Researcher: The target is histidinol-phosphatase from a Rhodospirillaceae bacterium.

Target sequence: MQEAERYLALAGRLADAAGAVIRPYFRADINIDTKADESPVTIADREAERVMRAIIEAECPDHGIRGEEFPFKPGAGEWHWILDPIDGTKLFITGIPLFGTLIALARNGKPVLGVVDQPISGERWIGAMDGTANLNGDPIRTSSCGDLADAIVFTTDMNLYSPDQATAFQRLSTATKLTRQGTDCYAFAMLAMGFVDIVTETNLNEWDMASHVPLIENAGGVVTDWQGSPLRFDGQLDIETAIAAANPILHAQALAALRG

Starting minibinder: SEREILLMILDGALILAALVPDEETKEKLQEALDKIKNYVKEAIKDEDKYKEALEKAKEPAEEIIEAAKESGNEDLKAIAEREEEEIEELLS

Folding the sequences together gives this model.
């Protein structure tokens, strides 16, 4: 349990540091020199990952680290961090404060601590190693929605679906009450809060999903691929499909709809 | 505690160095960052070393703060000044 408290505190420092690096680039409130025509979001993303990696390396030098901007650091043991400093780059570049910093700690390939941090609003969702889920310390829980016809479903961008994925999603969407898109990681946080019932995604990397797993599961939800299998965070990277649902009853209905 | 202050110094130094716009200046600050990182690494091995590590970290942290203040970016200067004030308050 001391180990769990230490890693929770470290994850908070990572989110704080990433936020401090990211905020000056959002809506271009700070004039930061950009050589070689790099975009502000690209610089913010890379520099936030660099800072988070340096913090992990200083405190936990034997832990592995996986992220988009730098080569993977293999760990010497069971622990590795999975980082996505700015999930929702389209939200970021359009000035919409619904992007997030995604931080996960995995033990032997299983995410056991997840943080989703919104550095503009100050919202921080945590799926902790003790099995709890909270927003800024306040307990949260997924919805009890038990019927697809009453469900609210989100996805990021249907234009990214393959034809088969689009057809499967259309079956799910048609069966639900409301479909929305375009909120990236924020939708998963709202599912953990009980405001959204189902979130689907396709064609992801580990770092796009790892933090959501303990957050949503600790809040009462279920996270799988579209075949109902657990997602893998063992360095294979490819997550072709992902679905999060508020509870097992709704999850089973959503999978049946996707299948046809 | 000395541990909490030391870790705040590390994190603040990393943040400031990341925001310095000039790549040549960022590279020059790497030595100072490496010193702070190494002091933290040694202190986590032995709880009794945090006080010494904190004392050693002040000079390289000050170097990074001053570089951020002199960057020519007024927003970064304000960030550096707030960090400097926070450190001074915690040490008082």
């Amino acid at each position: 349990m001391q180990e769990a408290e230490r890693y929770l505190a470290l994850a908070g420092r990572l989110a704080d540091a990433a936020g401090a690096v990211i905020r000056p680039y959002f809506r271009a409130d700070i004039n930061i020199d950009t050589k070689a025509d790099e975009s502000p979001v690209t610089i913010a993303d890379r520099e936030a990952e660099r800072v988070m990696r340096a913090i992990i390396e200083a405190e936990c030098p034997d832990h592995g680290i996986r992220g988009e901007e730098f080569p993977f650091k293999p760990g010497a043991g069971e622990w590795h961090w999975i980082l996505d400093p700015i999930d929702g780059t389209k939200l970021f570049i359009t000035g919409i404060p619904l992007f997030g910093t995604l931080i996960a700690l995995a033990r032997n390939g299983k995410p056991v601590l997840g943080v989703v941090d919104q550095p503009i609003s100050g919202e921080r969702w945590i799926g902790a190693m003790d099995g709890t889920a909270n927003l800024n310390g306040d307990p949260i829980r997924t919805s009890s929605c038990g019927d697809l016809a009453d469900a609210i479903v989100f996805t990021t961008d249907m234009n990214l679906y393959s034809p088969d994925q689009a057809t499967a999603f259309q079956r799910l969407s048609t069966a639900t009450k409301l479909t929305r898109q375009g909120t990236d990681c924020y939708a998963f946080a709202m599912l953990a809060m009980g405001f959204v019932d189902i979130v689907t995604e396709t064609n992801l990397n580990e770092w796009d999903m790892a933090s959501h797993v303990p957050l949503i599961e600790n809040a009462g939800g279920v996270v799988t691929d579209w075949q109902g299998s657990p997602l893998r965070f063992d360095g294979q990277l490819d997550i072709e499909t992902a679905i999060a649902a508020a509870n097992p009853i709704l999850h089973a209905q959503a999978l049946a709809a996707l299948r046809g | 505690s000395e541990r909490e202050i030391l870790l705040m110094i590390l994190d603040g130094a990393l943040i400031l160095a990341a925001l310095v716009p000039d790549e040549e200046t960022k590279e020059k600050l790497q030595e100072a960052l490496d010193k702070i990182k190494n002091y933290v690494k040694e202190a986590i091995k032995d709880e009794d070393k945090y006080k010494e590590a904190l004392e050693k970290a002040k000079e390289p942290a000050e170097e990074i703060i001053e570089a951020a203040k002199e960057s020519g970016n007024e927003d970064l200067k304000a960030i550096a000044e707030r960090e400097e004030e926070e450190i001074e308050e915690l040490l008082s």

Modeller: All structures and binding effects here come from prediction, not laboratory measurement.

Researcher: Does P21H+E23Q make the binder less effective?

Modeller: No, it is predicted to be about equally effective. In the binder's loop, Pro21 rests against target Asp33, whereas histidine hydrogen-bonds to target Tyr25. Binder residue 23 loses a faint touch on target Lys35, and binder Lys41 leaves target Ala58. Gains and losses may cancel, and the starting design remains the incumbent.

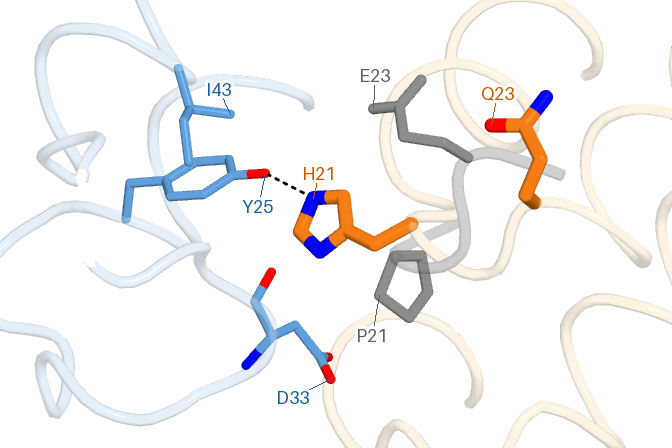
P21H+E23Q near target Tyr25, Asp33 and Ile43, with old side chains gray, new ones orange and target residues blue. Each close-up shows one of several predicted models, with close polar atoms joined by dashes; a bond that most other predictions lack is treated as absent in the text.

Researcher: Might I15L+L19V make it a weaker binder?

Modeller: Yes, far weaker in prediction, with no reliable pose. In the incumbent's first helix, Ile15 sits against target Ala17, Ala20 and Val21, and Leu19 against target Val21 and Pro24. Both substitutions stay hydrophobic, so shape or reach may matter here, though neither can be blamed alone.

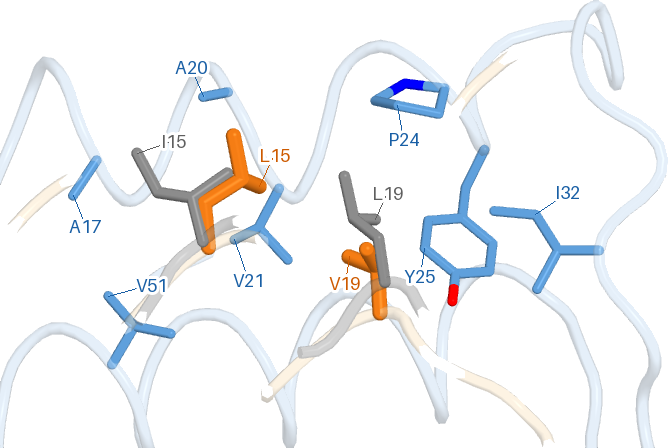
I15L+L19V laid onto the incumbent's pose, near target Ala17, Ala20, Val21 and Pro24.

Researcher: Tell me whether I15M+D75Y affects binding.

Modeller: It seems to: predicted binding weakens. Binder Met15 keeps target Ala20 and Val21 but exchanges Ala17 for Val51. In the binder's fourth helix, Tyr75 reaches target Pro24, Tyr25 and Ala28, where aspartate had no lasting contact. The pose shifts, however, and binder Arg3 loses its salt bridge to target Glu59, while binder Leu14 and Leu19 lose some packing. The new contacts apparently fail to compensate.

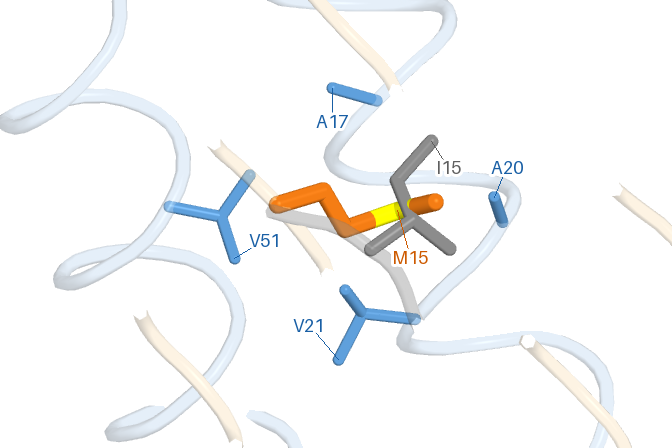
I15M beside target Ala17, Ala20, Val21 and Val51.

Researcher: Would a D22E+V40F candidate lose its grip?

Modeller: Yes, its modelled grip loosens drastically, leaving no trustworthy pose. Binder Asp22 is a loop residue without a stable target contact, while Val40, in the second helix, lies against target Ala58. A phenyl ring may be too bulky there, although the loop substitution could contribute.

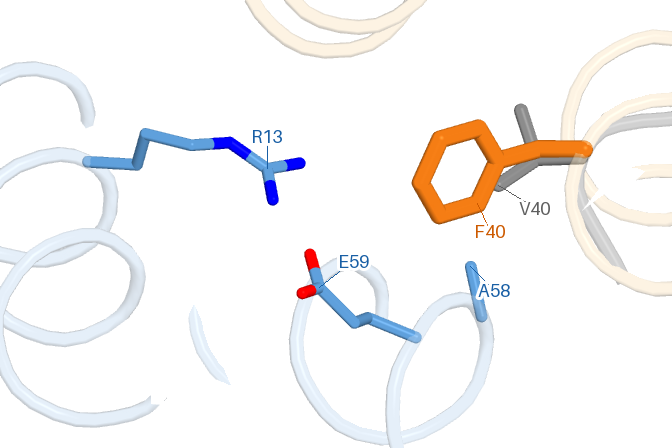
V40F laid onto the incumbent's pose, near target Arg13, Ala58 and Glu59.

Researcher: Does N73W+I79Y reduce affinity?

Modeller: No, predicted affinity stays about the same, so the incumbent stands. Binder loop residue 73 trades a hydrogen bond to the backbone of target Asn31 for tryptophan packing against target Pro24, Tyr25 and Ile32. Binder residue 79 only grazes the target either way. Binder Leu19 gains target Tyr25, but binder Pro21 and Val40 lose their contacts, perhaps offsetting the added packing.

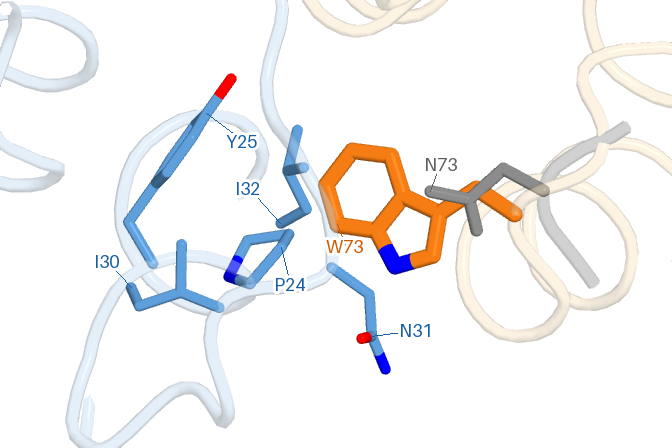
N73W near target Pro24, Tyr25, Asn31 and Ile32.

Researcher: True or false: L19N+P21L makes it a weaker binder.

Modeller: True, it is predicted to be much weaker. Binder Asn19 merely brushes the patch around target Val21 and Pro24 that leucine covers, and a polar amide is probably a poor partner for those hydrocarbon side chains. Binder Leu21 meets target Thr34 instead of Asp33. The pose moves, and binder Val40 and Lys41 both leave target Ala58.

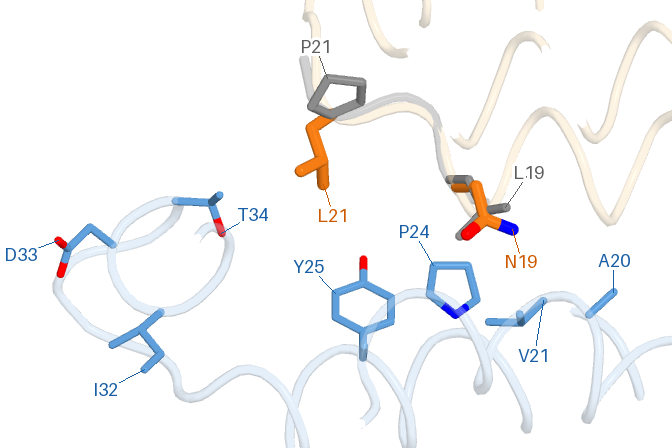
L19N+P21L near target Val21, Pro24, Asp33 and Thr34.

Researcher: Does L7I+K26Y render the binder less effective?

Modeller: Yes, far less effective in the model. In the binder's first helix, Ile7 still lies against target Arg13. In the second, uncharged Tyr26 cannot reproduce lysine's salt bridge to target Glu47 and only skims target Arg50. Binder Leu14 also loses target Ile55, and binder Pro21 and Val40 lose their contacts, so the cost may be spread across the interface.

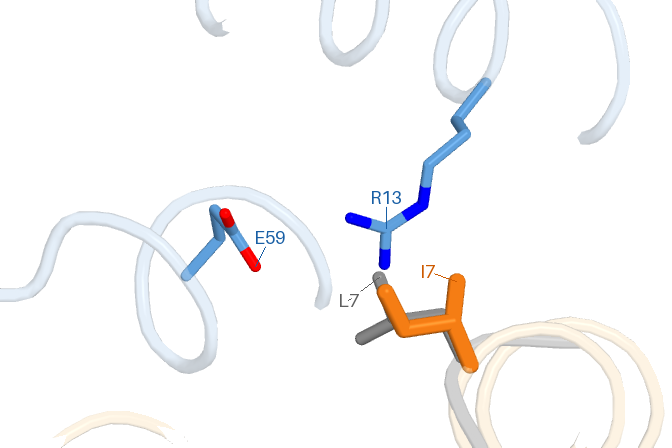
L7I beside target Arg13 and Glu59.

Researcher: I wonder whether L10A+L14K weakens it.

Modeller: Yes, predicted binding is far weaker, and no dependable pose emerges. In the incumbent's first helix, Leu10 hardly reaches target Arg13 and Ala58, but Leu14 nestles against target Val51, Ala54 and Ile55. Putting a charge on that nonpolar patch is the likelier problem, though shortening residue 10 could also hurt.

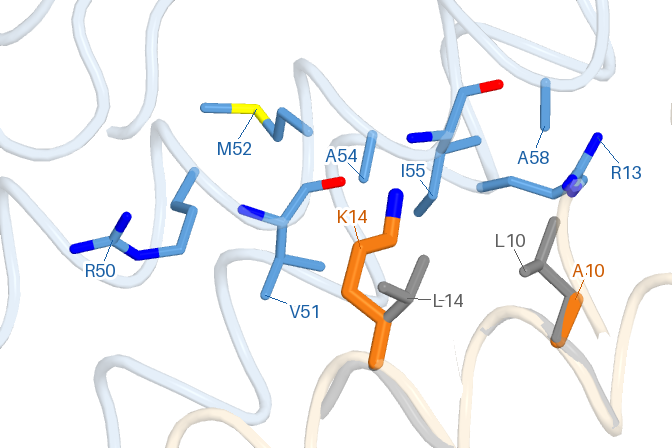
L10A+L14K laid onto the incumbent's pose, near target Arg13, Val51, Ala54 and Ile55.

Researcher: Tell me whether I15V+E83H affects binding.

Modeller: It seems to: predicted binding improves, and this candidate becomes the incumbent. Binder Val15 keeps isoleucine's partners, target Ala17, Ala20 and Val21, with one carbon fewer. Binder residue 83, in the fourth helix, has no lasting target contact before or after, and binder Pro21 leaves target Asp33. Valine may fit more comfortably, but the contacts don't explain the gain or separate the two substitutions.

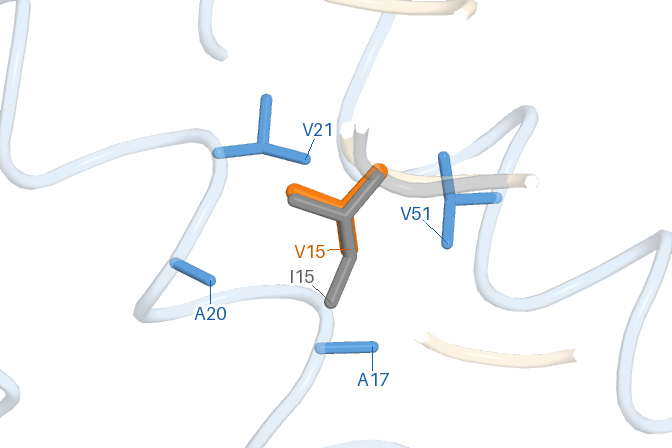
I15V beside target Ala17, Ala20, Val21 and Val51.

Researcher: Would R3W+I44W cost the new incumbent its grip?

Modeller: Yes, the predicted grip is much looser. Binder Trp3, in the first helix, gives up arginine's salt bridge to target Glu59 and finds no stable replacement. Binder Trp44, in the second, only grazes target Arg6 and Glu59, whereas isoleucine rests against Glu59. The bridge from binder Lys26 to target Glu47 also disappears. Large aromatics seem ill suited to this charged edge.

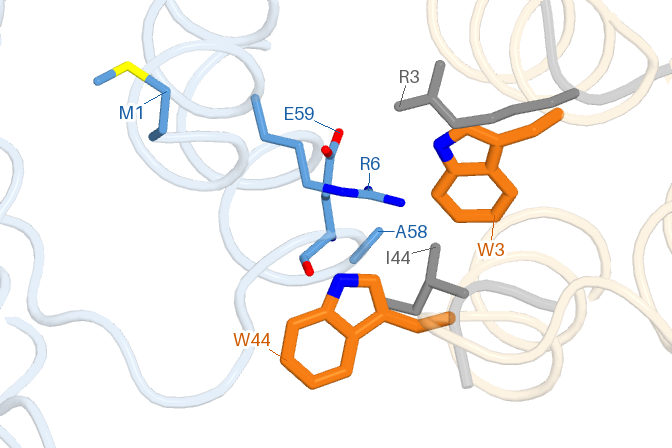
R3W+I44W near target Arg6, Ala58 and Glu59.

Researcher: Does L7D+L19V reduce affinity?

Modeller: Yes, computed affinity falls sharply. Binder Asp7 adds a salt bridge to target Arg13, but also brings its negative charge close to target Glu59, which probably repels it. The shorter binder Val19 keeps target Val21 but loses Pro24. Binder Lys26, Lys41 and Ile44 lose their contacts too.

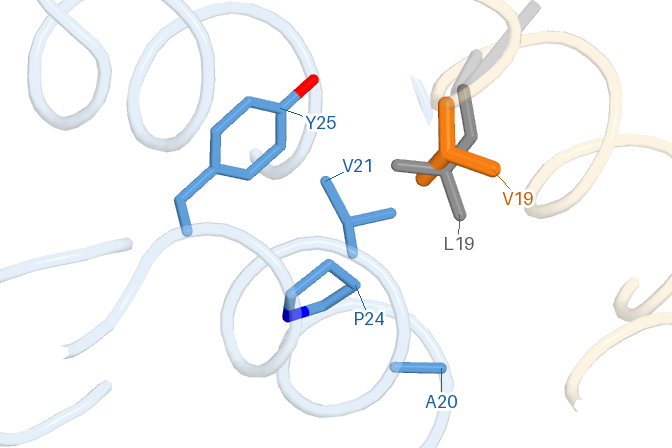
L19V near target Ala20, Val21, Pro24 and Tyr25.

Researcher: True or false: K37I+I44V makes it a weaker binder.

Modeller: False, it is predicted to be stronger and becomes the incumbent. Both positions lie in the binder's second helix. Lys37 only brushes target Ala54 and Ala58, whereas isoleucine settles against Ala58, plausibly a better match for alanine's methyl group. Binder Val44 keeps the contact with target Glu59. Either substitution could be responsible, and the gain comes despite losing the bridge from binder Lys26 to target Glu47.

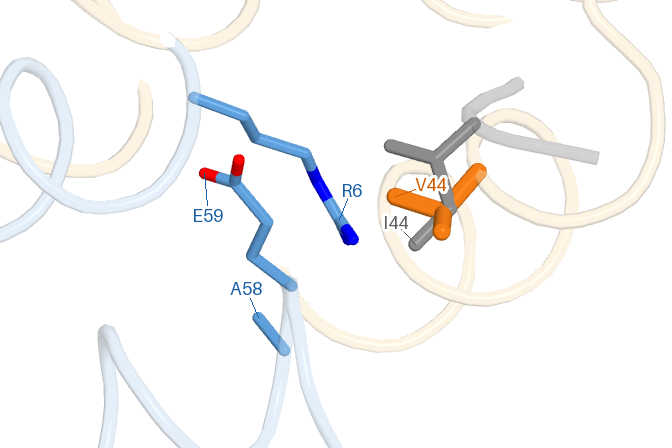
I44V beside target Arg6, Ala58 and Glu59.

Researcher: Does L19S+D75N make the binder less effective?

Modeller: Yes, it is expected to be less effective. Small, polar Ser19 loses the binder's hold on target Val21 and Pro24, while binder residue 75 still makes no lasting contact. The bridge from binder Lys26 to target Glu47 returns, but apparently cannot make up for the lost packing.

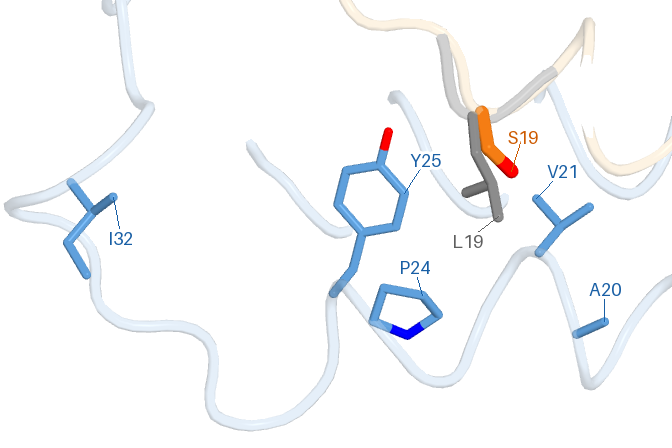
L19S near target Ala20, Val21, Pro24 and Tyr25.

Researcher: Might D11E+V15W make it a weaker binder?

Modeller: Yes, much weaker in prediction, without a credible pose. The incumbent's Asp11, in the first helix, forms a salt bridge with target Arg13 and lies against target Ile55. Glutamate keeps the charge but lengthens the side chain, and tryptophan probably overcrowds valine's place against target Ala17, Ala20 and Val21. Either could disturb the fit.

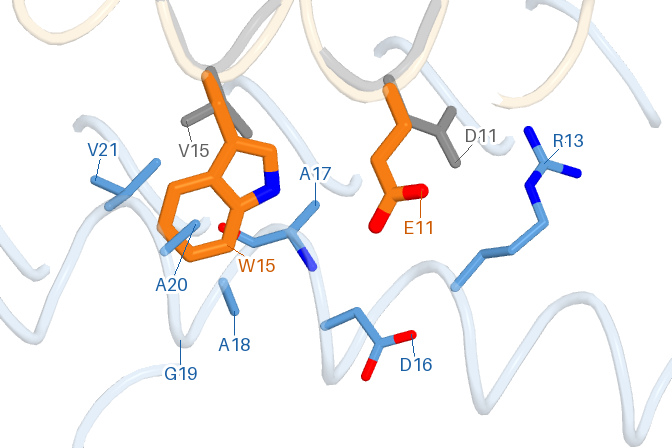
D11E+V15W laid onto the incumbent's pose, near target Arg13, Ala17, Ala20 and Val21.

Researcher: Tell me whether D11E+I37S affects binding.

Modeller: It seems to: predicted binding weakens greatly. The pose shifts, and binder Glu11 pairs with target Arg50 instead of Arg13, close to the like charge of target Glu47. Binder Ser37 leaves target Ala58 and only skims Ala20 and Pro24. Binder Arg3, Leu7 and Val44 lose their contacts. Both Glu11 candidates fare badly, suggesting that length matters there, though neither isolates it.

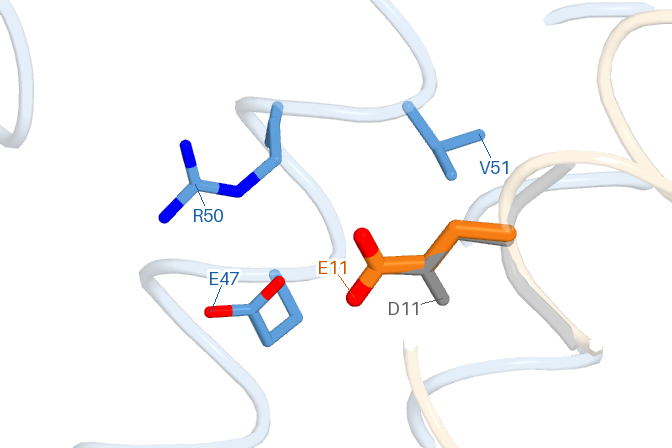
D11E near target Glu47, Arg50 and Val51, with the incumbent laid onto the new pose.

Researcher: Which design is best overall?

Modeller: The one carrying I15V+K37I+I44V+E83H, which has a confidently modelled interface and is predicted to bind better than the start.

Final sequence: SEREILLMILDGALVLAALVPDEETKEKLQEALDKIINYVKEAVKDEDKYKEALEKAKEPAEEIIEAAKESGNEDLKAIAERHEEEIEELLS

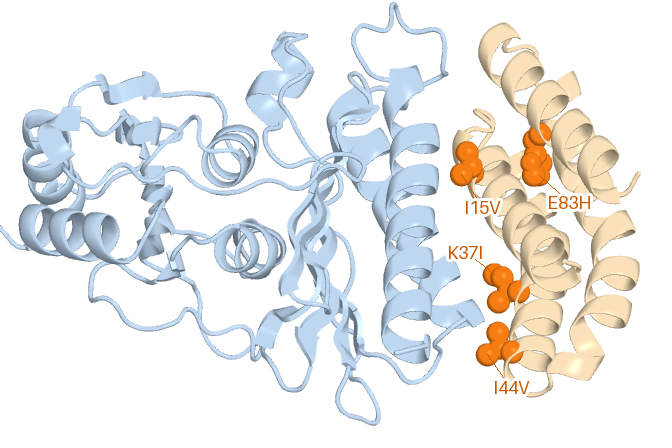
The final complex, with the target pale blue, the binder pale orange and side chains that differ from the start as orange spheres.

Researcher: What does this target want from a binder?

Modeller: The predictions favor a hydrophobic face on the binder's first helix: Leu14 against target Val51, Ala54 and Ile55, compact Val15 against Ala17, Ala20 and Val21, and Leu19 reaching Val21 and Pro24. Beside it, binder Asp11 and Leu7 engage target Arg13, and binder Arg3 pairs with target Glu59. On the second helix, they favor modest branched side chains, Ile37 and Val40 against target Ala58 and Val44 against Glu59. Binder positions 21 and 73 appear tolerant, and the Lys26 salt bridge seems dispensable.

Because substitutions come in pairs, individual blame remains an inference. Still, the predictions argue against large aromatics at binder positions 3, 15, 40 and 44, a charge at 14, shorter or polar side chains at 19, a longer acid at 11, and negative charge near target Glu59.